# Designing a minibinder for ribosomal protein uL5

A protein surface that mixes arginines and lysines with exposed nonpolar side chains poses a chemical problem: a partner must accommodate both charge and grease while competing with water. Here that surface belongs to large ribosomal subunit protein uL5 from Halorhodospira halophila, and the partner is a helical minibinder of 94 residues.

Target sequence: MATLRKVYREEVTPALKERFGYQNVMQVPQLQKIVINMGLGEATKDKKILEAAQEDLAKIAGQKPVVTRARKSVAGFKIREGWPIGCKVTLRRDRMYEFLERFIHVASPRVRDFRGFSPRSFDGRGNYNLGIREQLIFPEIDYDEIDRVRGMDITVSTTARTDAEGKALLEGFGFPFRT

Starting binder: GYLEQRIDEFKEDLSDLRAFLQKFKDTKFTDTLEQLLAAEEIKEDYQEFIEDIEEVQEKENAEKNKTLLRIISAAKSDISWLEKLIAKLEKLLQ

A model of the two together, with the target as the first chain:
């Protein structure tokens, strides 16, 4: 079992229940999923760039990604429907908690000039979104073997109903918010 | 391969969902509205589970995969139970 899954059951759930006055455990917000997306835009014309991105994402997530494809023509890029535009992985349950653990405790301290993530990057429904500029912050990535520096978008979906609860949930896991 | 790994993950995910559903069934709610809201949240979790499977089915051309279909059928059975409970609780509150 992932360490943060255990932390959720033993520390986060009781703290949230007390903090927000929940009557039973069924009301306690949960993490729902984590989506990691590498959008490659104009670079997707080079098949090798997409393949390298998929390899990086698979190492970071521990799961083979899907290739994201254009559903509509995109003006200015001459991208047709079905063309690869990036790759993503959707993590749930144990893989989600394991990724979150590595992200909080190993990867985030490696962010250049790191001062914490914005506490305001919630979508109004308790979901959190952030960007990473350099995949090399992840310990699974070998600095000497990458083809290029690339970023990703990380979306944390929760069962929280408000940003305050969503933030409280992530704070319970030790998420490094900017103060 | 890849599809088998995804199927194994979905089996584990369904097991976790069912453990949570059983905990819901064992919970003594003192407020019927609170019970109704909890049931709806669990149903939503099941729906998202099915959506994740359907995404894999589409991407892997696995719509006829018998194991994935059984997993979806099991999740739909749990949803049907929740829908019956939700209907009963809604009737009690009218």
């Amino acid at each position: 079992m992932a360490t943060l899954r255990k932390v959720y059951r033993e520390e986060v759930t009781p703290a949230l229940k007390e903090r927000f006055g929940y009557q039973n455990v069924m009301q306690v917000p949960q993490l729902q999923k984590i989506v990691i997306n590498m959008g490659l835009g104009e670079a997707t014309k080079d098949k090798k760039i997409l393949e390298a991105a998929q390899e990086d994402l698979a190492k970071i997530a521990g799961q083979k990604p899907v290739v994201t494809r254009a559903r509509k023509s995109v003006a200015g890029f001459k991208i047709r429907e079905g063309w690869p535009i990036g790759c993503k992985v959707t993590l749930r349950r144990d893989r989600m908690y394991e990724f979150l653990e590595r992200f909080i405790h190993v990867a985030s301290p490696r962010v250049r000039d790191f001062r914490g993530f914005s506490p305001r990057s919630f979508d109004g429904r308790g979901n959190y979104n952030l960007g990473i500029r350099e995949q090399l912050i992840f310990p699974e990535i070998d600095y000497d073997e990458i083809d290029r520096v690339r970023g990703m978008d990380i979306t944390v979906s929760t069962t929280a109903r408000t940003d305050a609860e969503g933030k409280a949930l992530l704070e319970g896991f030790g998420f490094p918010f900017r103060t | 391969g890849y599809l088998e790994q995804r199927i194994d993950e979905f089996k584990e995910d369904l097991s976790d969902l069912r453990a949570f559903l059983q905990k819901f069934k064992d919970t003594k709610f003192t407020d019927t509205l609170e019970q109704l809201l909890a049931a709806e949240e669990i149903k939503e979790d099941y729906q998202e589970f099915i959506e994740d499977i359907e995404e894999v089915q589409e991407k892997e051309n696995a719509e006829k995969n018998k194991t994935l279909l059984r997993i979806i059928s099991a999740a739909k059975s749990d949803i049907s139970w929740l829908e019956k409970l939700i209907a009963k609780l809604e009737k009690l509150l009218q």

All structures here are computed rather than measured, so read every effect on binding as a prediction. Each candidate is made from the working design, the best so far, and compared with it. Residues belong to the binder unless marked as the target's.

## Y2D/D16E

After Y2D/D16E, does the binder attach better than before?

Prediction: No, about as before. The working design stands.

In helix 1, Y2 rests against target K64, whereas D2 finds no steady partner. The longer E16 trades a salt bridge with target R5 for one with target R93, but approaches the negative target D94. The binder shifts, and gains and losses may cancel.

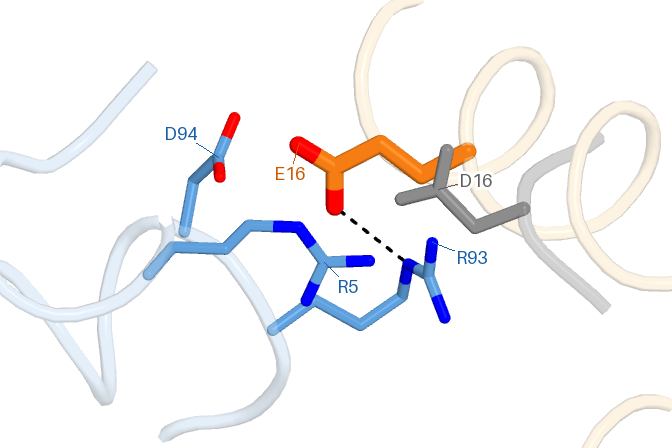
D16E near target R5, R93 and D94, with the old side chain gray, the new one orange and target residues blue. Each close-up shows one of several predicted models, with close polar atoms joined by dashes; the description keeps to bonds found in a majority of the models.

## D13Q/E48S

Does D13Q/E48S leave the target bound more firmly?

Prediction: No, about as firmly. Neither swap is kept.

D13 in helix 1 only grazes target R92 and R93, while E48 in helix 2 forms a salt bridge with target R92. Both swaps remove negative charge. The candidate cannot be placed reliably, so contacts do not explain why this is tolerated.

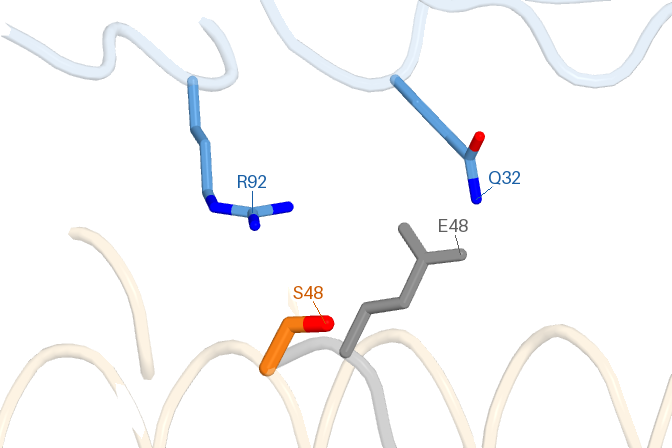
E48S with target Q32 and R92.

## E9H/D52Y

Does E9H/D52Y improve, impair or maintain binding?

Prediction: Likely impairs. Both swaps are dropped.

E9 in helix 1 pairs with target R95, and D52 in helix 2 with target R92. Histidine and tyrosine lack the negative charge for these salt bridges, a plausible cause, although the new binding geometry is uncertain.

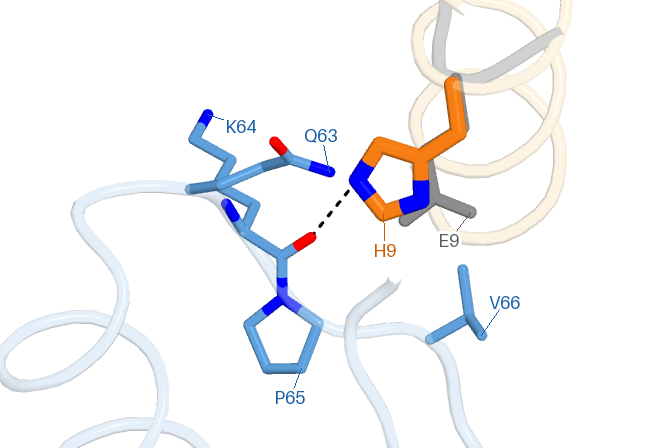
E9H with target Q63, K64, P65 and V66, the old binder overlaid on the new pose.

## E48S/E55K

With E48S/E55K, does the binder attach better?

Prediction: No, much as before. The working design is unchanged.

Serine again removes the charge that pairs with target R92, while E55, also in helix 2, has no stable contact to lose. No dependable pose emerges, but the result suggests that position 48 need not be acidic.

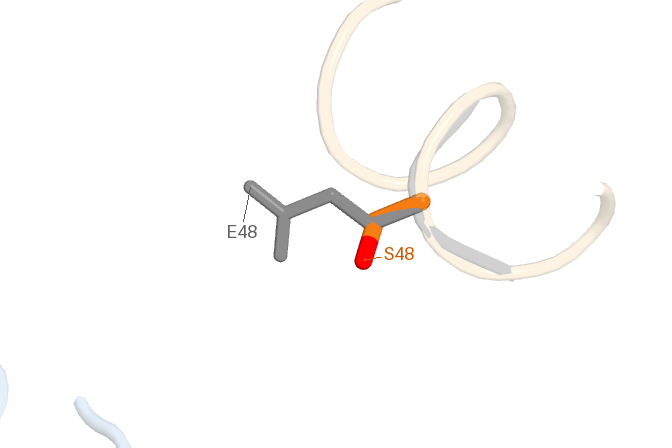
E48S, the old binder overlaid on the new pose, with no target residue close enough to draw.

## Y2L/E9W/D16N/L37Q

Is the target held more firmly after Y2L/E9W/D16N/L37Q?

Prediction: No, less firmly. The swaps are discarded.

Y2, E9 and D16 meet target K64, R95 and R5 respectively, while L37 has no steady partner. Removing acids from helix 1 may be the cost, but the new contacts are unresolved and no swap can be singled out.

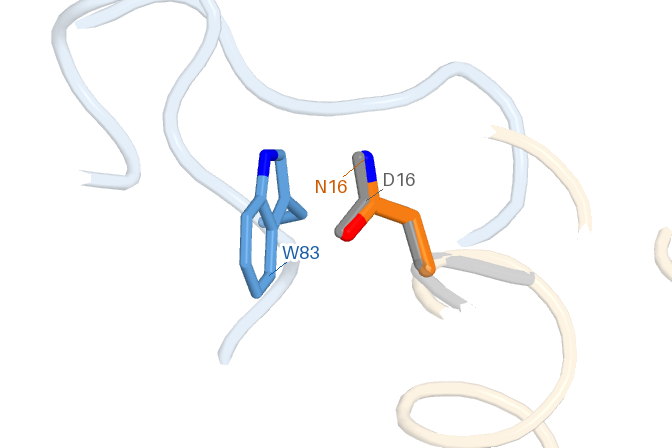
D16N with target W83, the old binder overlaid on the new pose.

## E9Y/F29Q

Is binding improved, impaired or maintained by E9Y/F29Q?

Prediction: Likely impaired. The working design stays.

Tyrosine removes the charge facing target R95, and polar glutamine replaces a loop phenylalanine lying against target M26. Either loss could matter, and the model offers no trustworthy placement for the replacements.

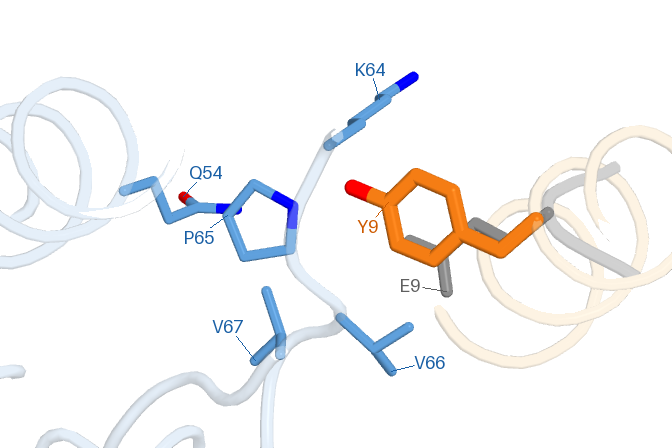
E9Y with target Q54, K64, P65, V66 and V67, the old binder overlaid on the new pose.

## Q35F/E41D/E48Q/K59E

After Q35F/E41D/E48Q/K59E, does the binder attach better?

Prediction: Yes, it attaches better. This becomes the working design.

All four swaps lie in helix 2. E41 only brushes target M26, whereas the shorter D41 forms a salt bridge with target R161. Q48 hydrogen-bonds to target K33, and D45 takes over the pairing with target R92. Position 59 still touches target V66, and position 35 still has no steady contact. Better matching of polar groups may explain the gain, but the credit is shared.

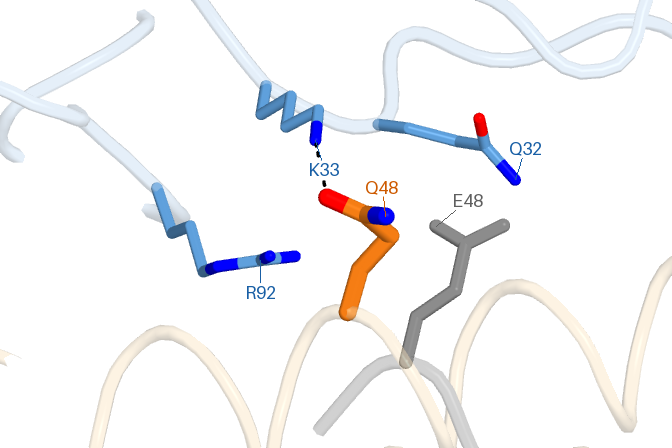
E48Q with target Q32, K33 and R92.

## E12W/E34Y/A38Q/D45S

Does E12W/E34Y/A38Q/D45S hold the target more firmly than the working design does?

Prediction: No, far less firmly. Nothing is carried forward.

E12 and D45 form salt bridges with target R93 and R92 respectively, E34 hydrogen-bonds to target N24 and Q27, and A38 skims target R161. Stripping three acids while adding bulk probably disrupts this polar network, though the resulting pose is uncertain.

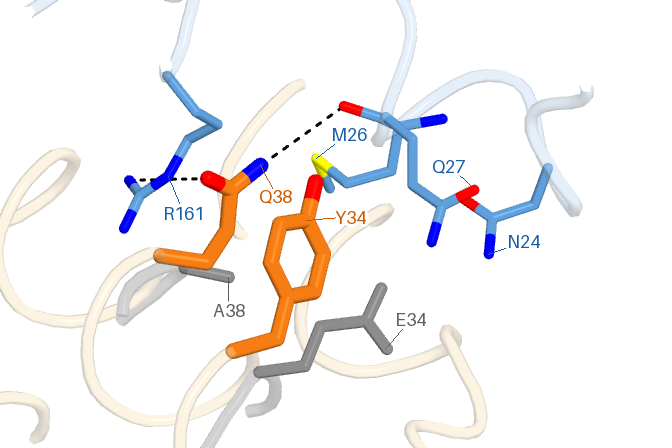
E34Y/A38Q with target N24, M26, Q27 and R161.

## Q5D/Q48W

Would Q5D/Q48W improve, impair or maintain binding?

Prediction: Likely impairs. The candidate is set aside.

Q5 in helix 1 hardly reaches target R95, while Q48 hydrogen-bonds to target K33. Bulky tryptophan cannot accept that bond as glutamine does, which may be the problem, but no reliable structure confirms it.

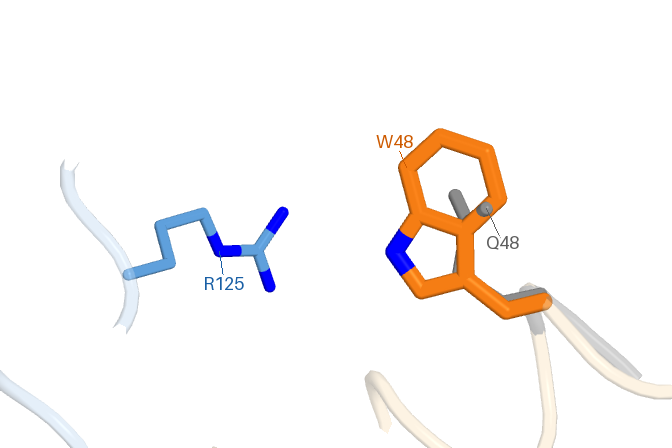
Q48W with target R125, the old binder overlaid on the new pose.

## F20Y/D52E

Does the binder attach better after F20Y/D52E?

Prediction: Yes, far better. Both swaps enter the working design.

In helix 1, Y20 keeps an aromatic ring against target M26 and also reaches target Q30. E52, one carbon longer than aspartate, retains the salt bridge with target R92 while its packing moves to target T90. Elsewhere, D13 engages target R92 and R95, and E59 leaves target V66. Both swaps seem to add reach while preserving useful chemistry, though this candidate cannot separate their effects.

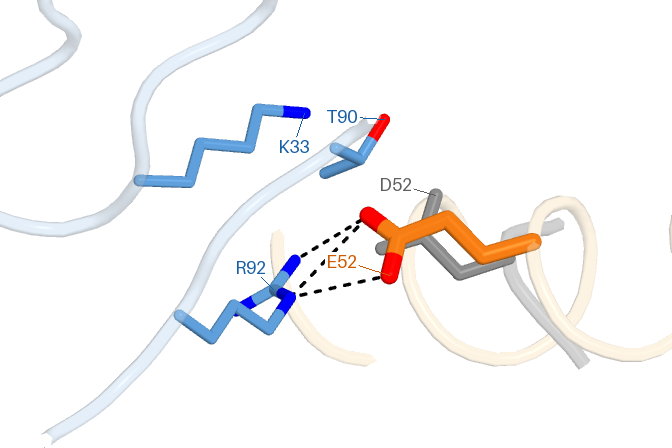
D52E with target K33, T90 and R92.

## F29Y/E60D

Does F29Y/E60D leave the target bound more firmly?

Prediction: No, far less firmly. F29 and E60 stay.

The loop ring still meets target M26, but shortening E60 in helix 2 breaks its salt bridge with target K64. Helix 1 also loses packing against target R92, R93 and R95, despite new salt bridges elsewhere. Lost reach is a plausible cause, although the added hydroxyl may contribute.

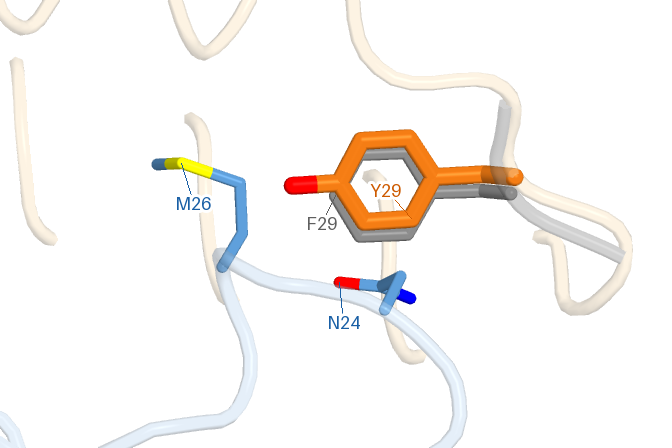
F29Y with target N24 and M26.

## K28G/E52D

Does K28G/E52D improve, impair or maintain binding?

Prediction: Likely impairs, and greatly. Neither swap is kept.

Aspartate shortens the side chain that reaches target T90 and R92. K28 merely grazes target N24, but glycine could loosen its loop. The new pose is unresolved, so a preference for glutamate's length at 52 remains an inference.

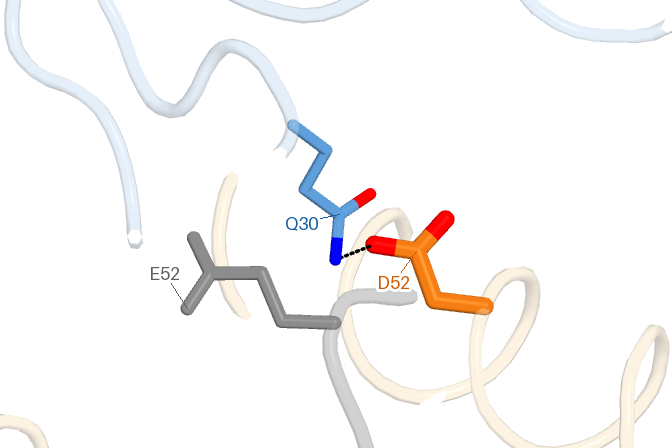
E52D with target Q30, the old binder overlaid on the new pose.

## D16W/E52S

With D16W/E52S, does the binder attach better than before?

Prediction: No, it attaches far less well. The working design stands.

D16 pairs with target R5 and R93, and E52 with target R92. Neither replacement can form a salt bridge, so both helices probably lose an anchor. Where the new side chains settle is unclear.

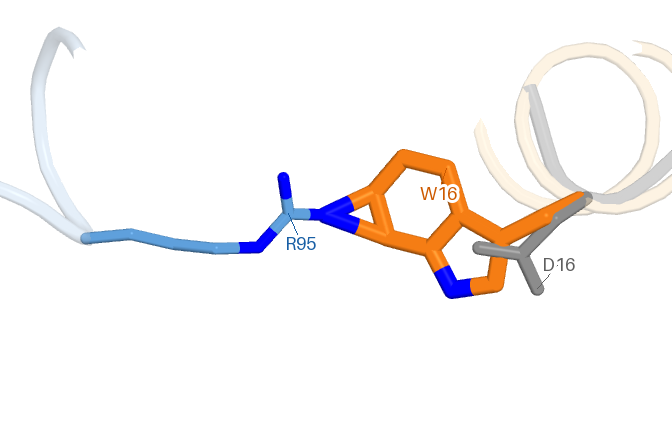
D16W with target R95, the old binder overlaid on the new pose.

## F24Y/E55M

Is the target bound more firmly with F24Y/E55M?

Prediction: No, about as firmly. The swaps are not adopted.

Either ring at 24, in helix 1, lies against target M26. M55 gives up a salt bridge with target K88 but packs against that lysine and target V66, which E59 also touches again. Nonpolar contact may compensate for the lost charge.

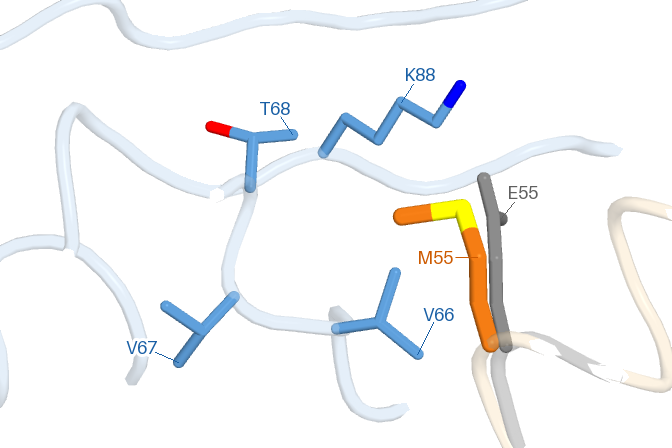
E55M with target V66, V67, T68 and K88.

## E54Q/A74E

Is binding improved, impaired or maintained by E54Q/A74E?

Prediction: Likely improved, slightly. Both swaps join the working design.

Position 54 in helix 2 and position 74 in helix 3 make no steady contact with the target before or after. The contacts do not explain this small gain.

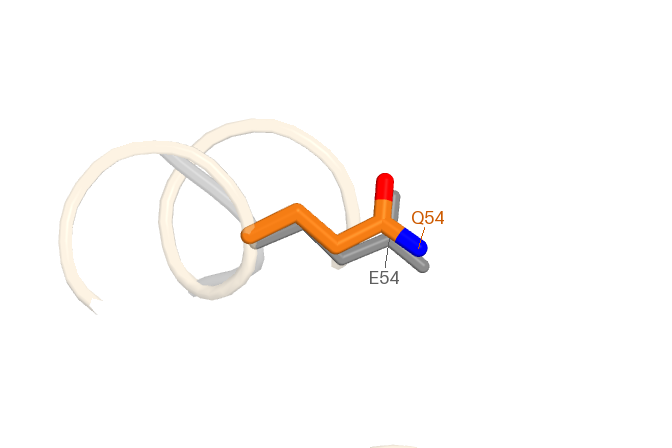
E54Q, with no target residue close enough to draw.

## E12Y/K23F

After E12Y/K23F, does the binder attach better?

Prediction: No, far less well. Both swaps are dropped.

In helix 1, E12 lies against target R93, and K23 against target V25 and M26. The new rings only skim target R93 and M26. The binder shifts, making new contacts near its N-terminus but losing packing against target Q63 and R95. Flexible chains may fit here better than rigid rings.

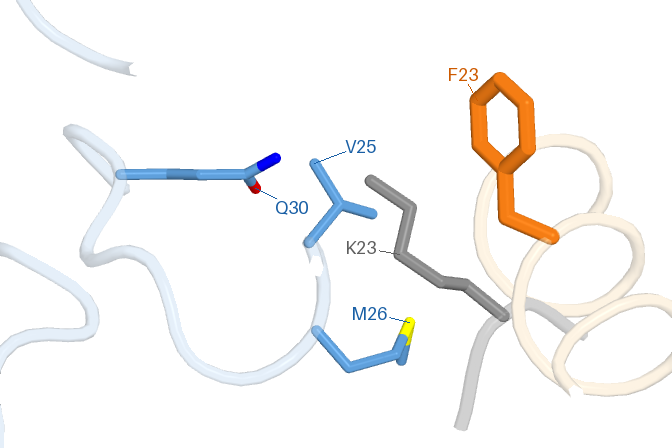
K23F with target V25, M26 and Q30.

## A38Y/E52L

Does A38Y/E52L leave the target held more firmly?

Prediction: No, less firmly. The working design is unchanged.

Where A38 in helix 2 scarcely reaches the target, Y38 touches target M26 and R161 and hydrogen-bonds to that methionine's backbone. L52 still meets target T90 but cannot pair with target R92. Losing that salt bridge, along with some helix 1 contacts, appears to outweigh the added packing.

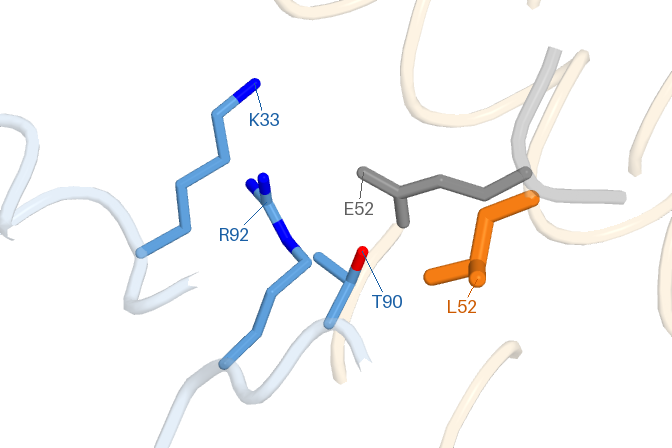
E52L with target K33, T90 and R92.

## R6M/E9Y/L37I/Q48E

Would R6M/E9Y/L37I/Q48E improve, impair or maintain binding?

Prediction: Likely impairs. The swaps are discarded.

M6 preserves contact with target Q63, and Y9 touches target R95 without the former salt bridge. I37 trades a backbone hydrogen bond to target R161 for packing, while E48 turns the hydrogen bond with target K33 into a salt bridge. The lost charge at 9 is a reasonable suspect, since every candidate replacing E9 fares worse, though none changes it alone.

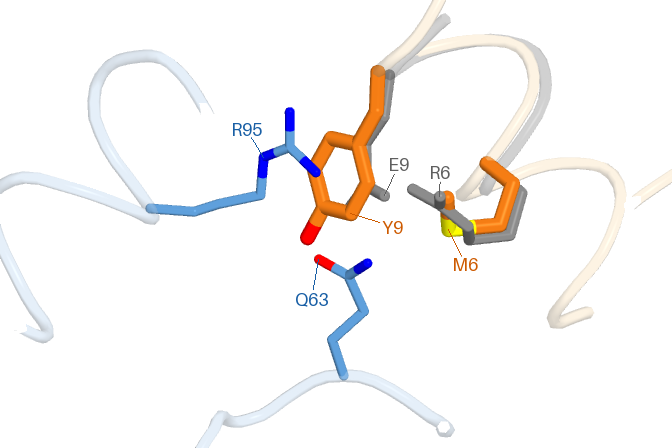
R6M/E9Y with target Q63 and R95.

## The final design: F20Y/Q35F/E41D/E48Q/D52E/E54Q/K59E/A74E

The best design overall is predicted to bind far better than the start, and its interface is modelled with confidence.

Final binder: GYLEQRIDEFKEDLSDLRAYLQKFKDTKFTDTLEFLLAAEDIKEDYQQFIEEIQEVQEEENAEKNKTLLRIISEAKSDISWLEKLIAKLEKLLQ

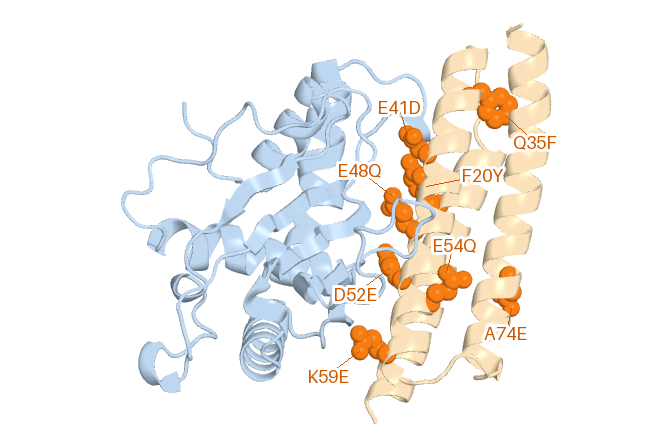
The final complex, with the target pale blue, the binder pale orange and side chains that differ from the start as orange spheres.

## What this target wants from a binder

The predictions favor acids along helices 1 and 2, facing the target's basic residues. The best supported are E9, paired with target R95, and E52, which seems to need both its charge and its length to meet target R92 and T90. Around them, E12 and D16 face target R93, D41 pairs with target R125 and R161, D45 with target R92, and E60 with target K64. Hydrogen-bonding side chains suit position 34, beside target N24 and Q27, and position 48, beside target K33.

They also favor a largely aromatic cluster around target M26, built from Y20, F24 and F29 with help from K23 and T27. There is some latitude, since tyrosine at 24 together with methionine at 55 leaves predicted binding about the same.

The changes to avoid, on these predictions, are removing the charge at 9 or 52, shortening the glutamate at 52 or 60, replacing F29, and putting large rings at 12, 16, 23, 34 or 48. Because swaps always come in groups, each of these single-position preferences is an inference.